# A minibinder against an anti-sigma factor antagonist

The target is an anti-sigma factor antagonist from Leptospiraceae, possibly a single domain of the full protein. Its binding site spans several helices and their adjoining loops, where hydrophobic side chains lie alongside polar ones. The binder has 67 residues and is largely helical.

Target sequence: MAKFEFPSLVIETTSIEIKGEVVQLVSFVGQITNTNAYEINRNITSVFEEGIYQIILDLKKLEYINSIGVATLIGIIKTVETQKGKIKIGGLNHFLENVIQLMDLPKKVQIYHTKEEAILNWT

Starting binder sequence: SLEEDISRWPPEEADYARDVLRRMLRLAWRGRPISDRLLAALDRAVRRGDLDALRQVDRAVSELEAQ

Predicted complex (target, then binder):
Amino acid sequence: MAKFEFPSLVIETTSIEIKGEVVQLVSFVGQITNTNAYEINRNITSVFEEGIYQIILDLKKLEYINSIGVATLIGIIKTVETQKGKIKIGGLNHFLENVIQLMDLPKKVQIYHTKEEAILNWT
Amino acid sequence: SLEEDISRWPPEEADYARDVLRRMLRLAWRGRPISDRLLAALDRAVRRGDLDALRQVDRAVSELEAQ
């Protein structure tokens, strides 16, 4: 497990194996605001292990997100798609529910209540 | 949160703000990078209830859409 610390946000990562695939679990804990979003965006590539494009984003503990943070999440999803990988959202804080609708996610980006549910439904 | 700030606007203006934001994010999905400056301008306009600032963001988004 690795931790990436930013002001008001910690990103925690771990790798697991699901049905013979290596999947990276990436948890956002805290807030993405105007004060930290630029630093997060600049460093977000280093959070992801190179060569692993099977991703579960755990957003259950992400309590606040601004428009820059939303654009950062879109960038992550686009990178995974460009690399022909798979990404699922494995938890969503209720404060973000309306923001997620505004993101207009592609239908193939499935959202589960928890990361455990995303793991169980990994296909 | 951003949606909480938008929800403080009168309903028609809140819908307008959501439209501008959705159009920005649609450009990002299509591979058109949106500058952090423009995104921050949206965040500021919404937080302050500044409709004139939001219209300026809308104009910039429209210009990007036309490219």

At the outset, binder helix 2 lies against target I74, L102, M103 and their neighbours, while helix 3 meets target Y38, S67 and I68. Helix 1 reaches target N98.

All structures and binding outcomes here are computed predictions, with nothing measured in the lab. Each variant is made from the best design so far, the incumbent, and is compared with it. Changes carry forward only when the variant ranks better.

## Helices 2 and 3 across the site

The first variant carries W29M in helix 2, and it ranks far worse. In the incumbent, the tryptophan nestles among target I74, I77, K78, L105 and P106. Its side chain donates a hydrogen bond to the backbone of target M103, and its own backbone bonds to target K78. With methionine, the binder cannot be placed reliably. A slender, flexible chain probably cannot replace the broad indole ring and its NH donor.

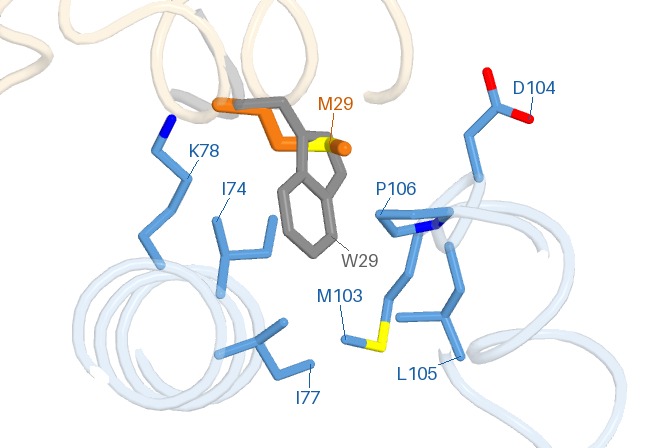
W29M laid onto the incumbent's pose, with the old side chain gray, the new one orange and target residues, including I74, K78 and M103, blue. In every panel, a dashed line is a polar contact in that particular model; the text goes by what most predictions agree on, which may be fewer bonds.

Combining R18I in helix 2 with D43E in helix 3 brings a large predicted loss. Binder R18 normally rests against target L102, and binder D43 hydrogen-bonds to both the side chain and the backbone of target S67. The variant has no dependable binding geometry. Glutamate keeps the charge but may overshoot the serine, although either change could be responsible.

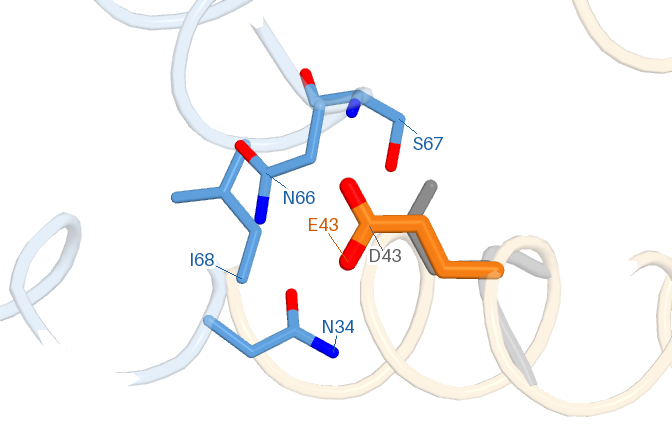
D43E overlaid on the incumbent's pose, beside target N34, N66, S67 and I68.

With R22W in helix 2, computed binding goes down sharply. The arginine only grazes target L102, yet its replacement leaves the complex uncertain. So light a contact does not explain the result; perhaps a rigid ring is too bulky here, or the positive charge matters.

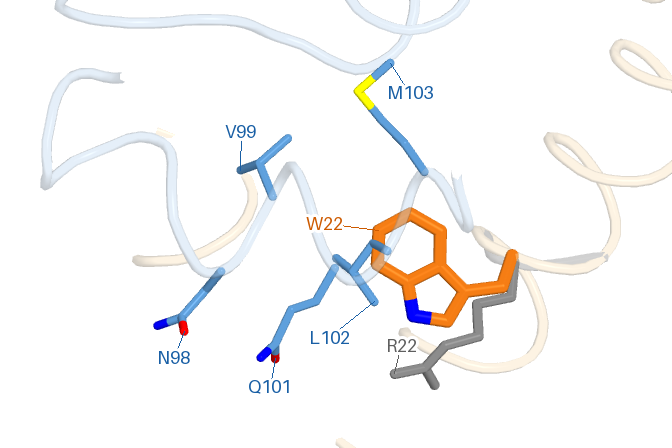
R22W superimposed on the incumbent's pose, near target N98, Q101 and L102.

S1D at the N-terminus, together with D43H, ranks far worse. Binder S1 merely brushes target Y64 and F95 in the incumbent, and no convincing arrangement emerges for the variant. Suspicion falls on position 43, where an imidazole is unlikely to reproduce the carboxylate's bonds to target S67, but the two changes are not separated.

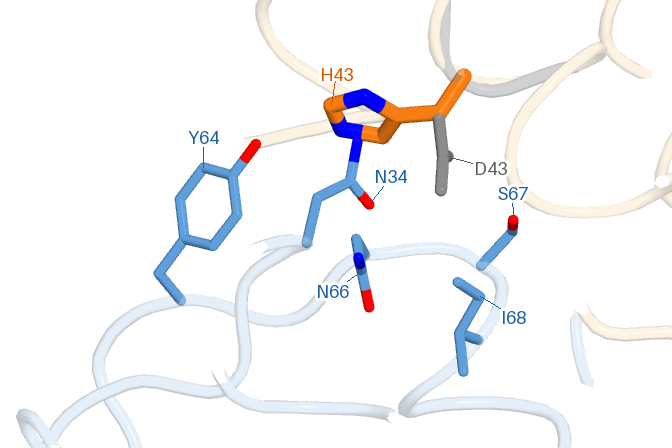
D43H laid onto the incumbent's pose, with target N34, Y64, N66, S67 and I68.

D36M and L42F, both in helix 3, give a predicted gain. The aspartate at 36 contacts target Y38, whereas methionine also reaches target N41 and I68 and makes a backbone hydrogen bond to that tyrosine. Position 42 skims target S67 with either residue. Elsewhere, binder L2 and E3 pick up target F95, while binder A28 loses target I74 and binder W29 loses its bond to target M103. The methionine's longer nonpolar reach is a plausible cause, though the credit belongs to the pair. Both changes enter the incumbent.

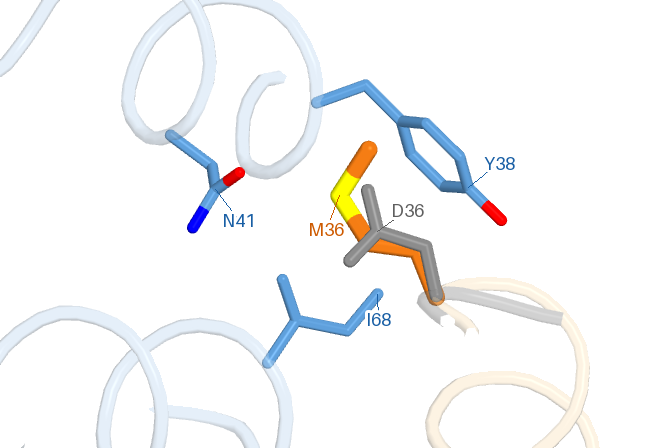
D36M with target Y38, N41 and I68.

Made alone, D43L sends computed binding steeply down. The aspartate sits against target N66 and S67 and hydrogen-bonds to the serine; with leucine, the binder has no reliable placement. Leucine is similarly branched but cannot accept hydrogen bonds through its side chain, which suggests that this target site needs a polar partner.

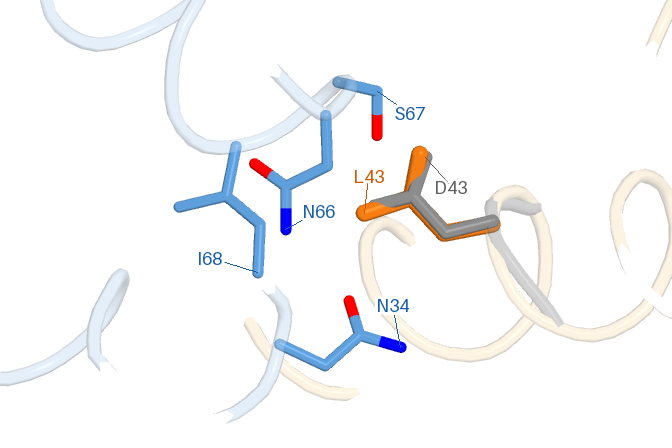
D43L overlaid on the incumbent's pose, beside target N34, N66, S67 and I68.

## Helix 2 beside target L102 and M103

The L25A variant ranks better. Leucine contacts target V70, A71 and M103, and alanine keeps only the last of these. Around it, however, binder L21 gains target L102, binder A28 regains target I74, and binder W29 recovers its bond to the target M103 backbone. The contacts of binder L2 and E3 with target F95 disappear. A smaller side chain seems to let the whole helix seat more favorably, so one residue's contacts can be a poor guide to its value. L25A is carried forward.

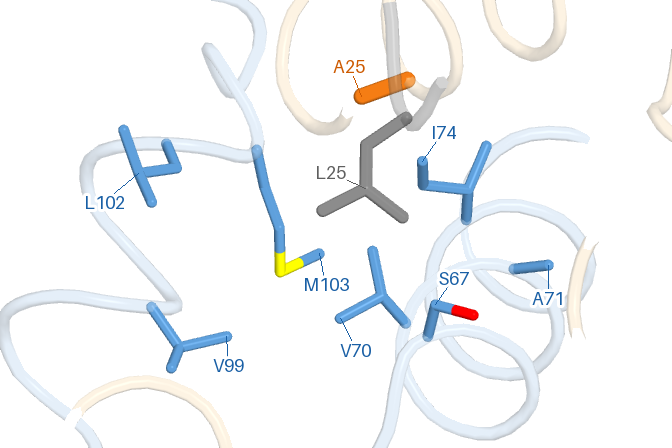
L25A among target residues including V70, A71, I74 and M103.

Pairing R18K with R22N produces a large predicted loss. Lysine at 18 gives up the arginine's contact with target L102 and finds no steady partner, while asparagine at 22 trades a glancing touch on that leucine for a hydrogen bond to target N98. The binder shifts: its L21 moves from target L102 to F95, its E3 leaves target N98, and its A25 loses target M103 as its W29 settles against that methionine. The new bond apparently cannot compensate for the rearrangement, and neither change can be blamed alone.

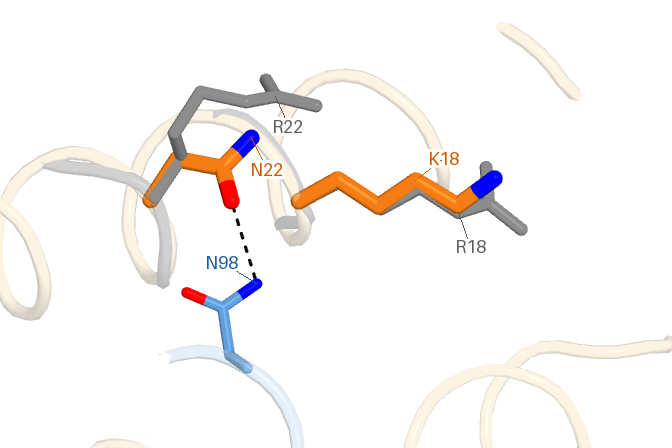
R22N and R18K with target N98, the old binder laid onto the new pose.

R22K leaves computed binding about the same, and the incumbent stays. Lysine grazes target L102 just as arginine does. Taken with the tryptophan and asparagine variants, this suggests that a long, flexible, positive side chain suits position 22.

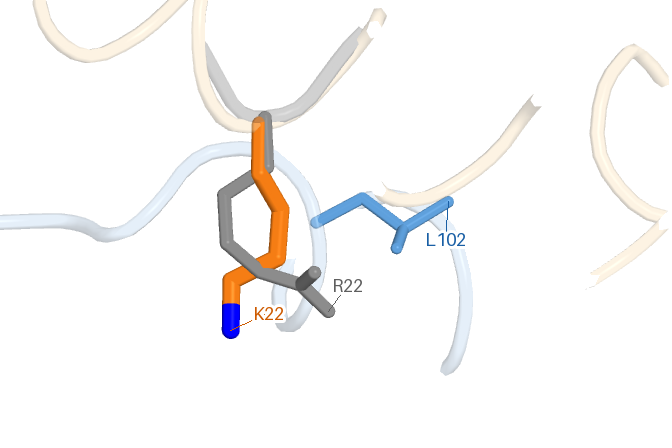
R22K next to target L102.

## The N-terminus and helix 3 near target S67

L2G with E3R, where the opening loop enters helix 1, ranks about level with the incumbent. Binder L2 contacts target N66 and S67, and binder E3 contacts target N98, whereas glycine and arginine only brush target F95 and Y64, respectively. Binder A40 gains target Y38, and binder L21 loses target L102. The original N-terminal contacts appear dispensable, at least in this combination. Neither change is kept.

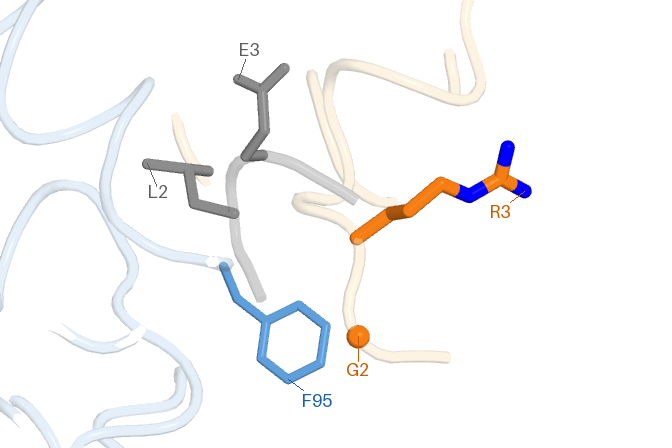
L2G and E3R with target F95, the old binder laid onto the new pose.

For L39V in helix 3, the predicted loss is large. The leucine lies against target S67 and I68, with a backbone hydrogen bond to the serine, and the valine variant yields no trustworthy complex. Valine is also hydrophobic, but it is shorter and branches at the beta carbon, so it may both fall short of the target and sit less comfortably in the helix.

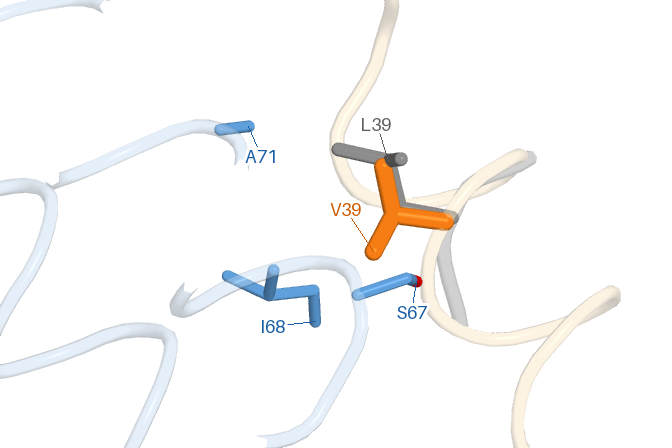
L39V superimposed on the incumbent's pose, with target S67, I68 and A71.

A variant joining E3R to F42W ranks far worse. In the incumbent, binder E3 meets target N98 and binder F42 now rests on target S67; after the changes, the placement is too uncertain to read. Since E3R is tolerated alongside L2G, crowding by the larger ring at 42 is the likelier cause, though F42W is not tested alone.

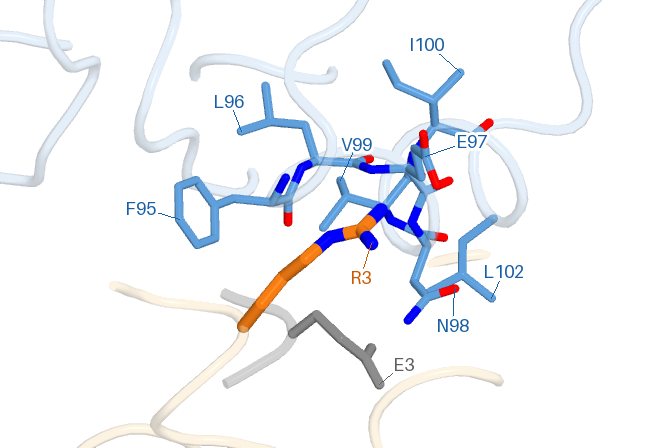
E3R laid onto the incumbent's pose, near target F95, N98 and L102.

## The target helices bearing I74 and N98

Computed binding goes up with A28L in helix 2. Alanine reaches only target I74, while leucine holds that contact and adds target A71. The larger side chain probably buries more of this nonpolar surface without disturbing its neighbours. A28L joins the incumbent.

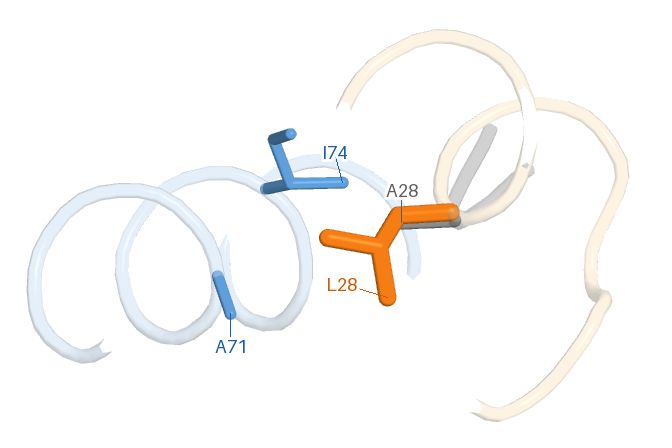
A28L with target A71 and I74.

E3H makes no appreciable difference to the ranking and is not retained. Histidine keeps the glutamate's contact with target N98 and adds a hydrogen bond to it. At an interface rim, such a bond may be worth little because it replaces bonds to water.

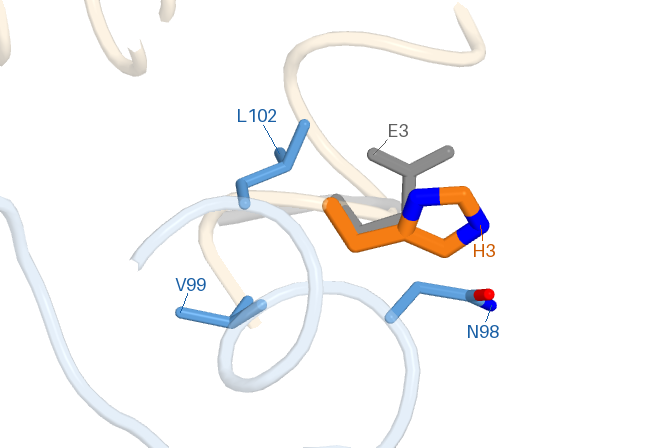
E3H beside target N98, V99 and L102.

## Around target S67 and along the rim

S1A combined with L39P ranks worse. Alanine sits more firmly on target Y64 than serine does, and proline preserves the leucine's contacts with target S67 and I68, including the backbone hydrogen bond. The losses lie elsewhere: binder D5 no longer bonds to target Y64, binder F42 leaves target S67, and binder M36 exchanges target I68 for A71. Proline's constrained backbone may reposition helix 3, but its effect is not separated from that of S1A.

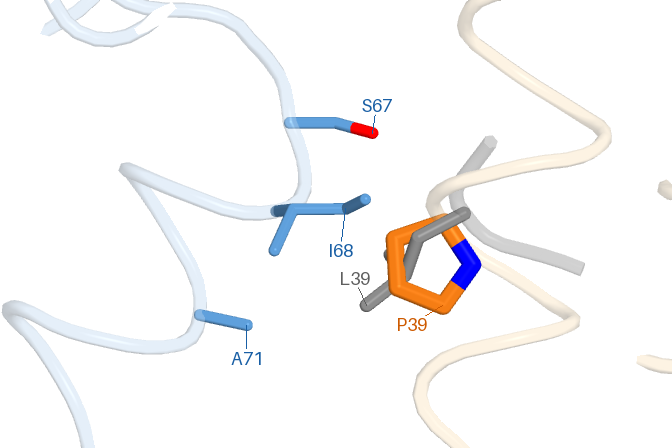
L39P with target S67, I68 and A71.

With L28V and D43V together, computed binding drops a long way. In the incumbent, binder L28 covers target A71 and I74, and binder D43 hydrogen-bonds to target N66 and S67. The variant cannot be positioned with confidence. Valine shortens the reach at 28 and removes the polar group at 43; the latter fits the earlier results there, though both may contribute.

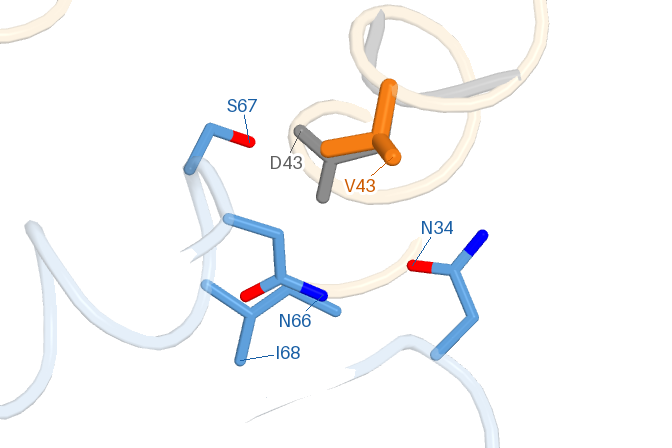
D43V overlaid on the incumbent's pose, beside target N34, N66, S67 and I68.

E3Y plus L28A gives a predicted loss. Tyrosine keeps target N98 and extends to target L102, while alanine retains target I74 but gives up target A71. Because L28A undoes a change that helps on its own, it is the probable cause, and the tyrosine's extra contact does not make up the difference.

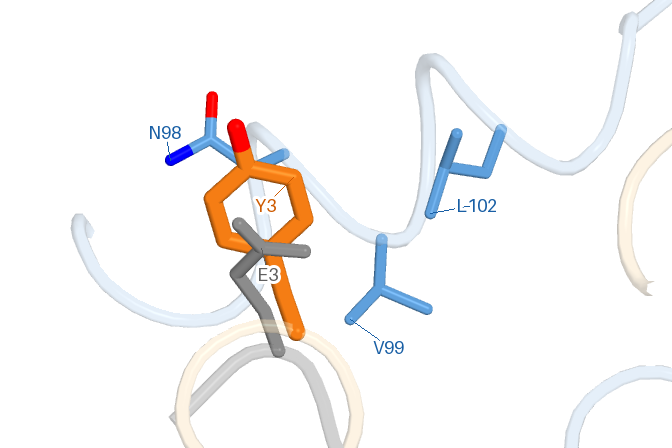
E3Y near target N98, V99 and L102.

The R44M variant, changed in helix 3, ranks about the same, so arginine stays. Both side chains make only passing contact with target N34, which suggests that the charge here contributes little.

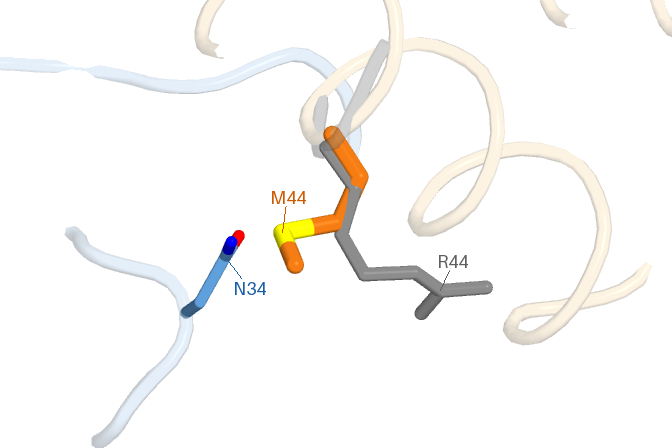
R44M next to target N34.

D43N ranks far worse. Asparagine keeps the hydrogen bonds to the side chain and backbone of target S67, but fits less snugly against that serine and bonds to target N34 in place of N66. Binder L21 gains contact with target S67, and binder D5 loses its bond to target Y64. These modest shifts hardly explain so large a loss. As the two residues are nearly the same size, the charged carboxylate itself probably matters, perhaps as a stronger hydrogen-bond acceptor.

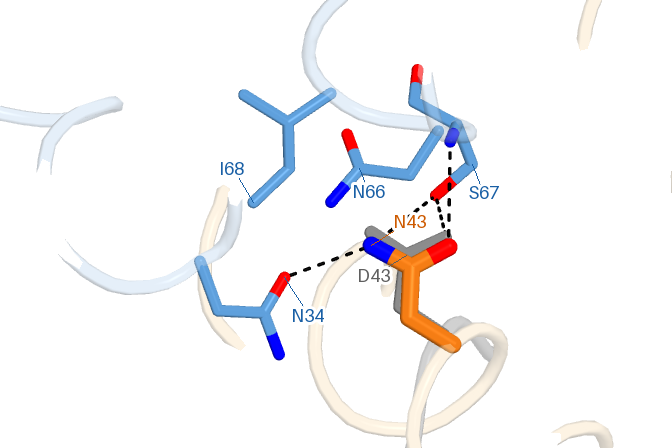
D43N with target N34, N66, S67 and I68.

## The whole interface

The best design overall carries L25A, A28L, D36M and L42F. It ranks far better than the starting binder, and its interface is predicted with confidence.

Final binder sequence: SLEEDISRWPPEEADYARDVLRRMARLLWRGRPISMRLLAAFDRAVRRGDLDALRQVDRAVSELEAQ

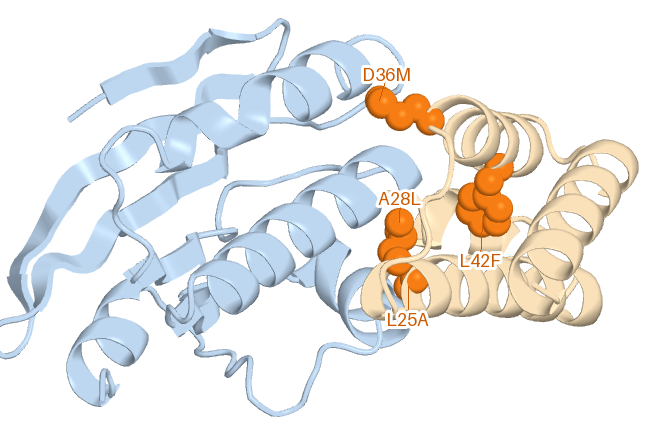
The final complex, with the target pale blue, the binder pale orange and the side chains that differ from the start as orange spheres.

The predictions favor a binder with an aromatic anchor and a polar one. Tryptophan at 29 covers the target patch of I74, I77, K78, L105 and P106 and bonds to the target M103 backbone. Aspartate at 43 presents a short, charged acceptor to target N66 and S67, and every variant that replaces it ranks far worse. Leucine at 39 supports it against target S67 and I68.

Around these anchors, the preferred size varies from one helical turn to the next: a small alanine at 25, but a larger leucine at 28 to reach target A71 and I74. Methionine at 36 and phenylalanine at 42 are favored as a pair. Near target L102, the predictions support keeping arginine at 18 and either arginine or lysine at 22. Binder D5 also bonds to target Y64, and binder R26 forms a salt bridge with target D104, though neither position is varied.

Binder positions 2, 3 and 44 look more permissive, and added contacts at 3 bring no evident predicted gain. The changes to avoid, on these predictions, are a thinner side chain at 29, valine or probably proline at 39, tryptophan at 22 and perhaps at 42, and even close relatives of aspartate at 43.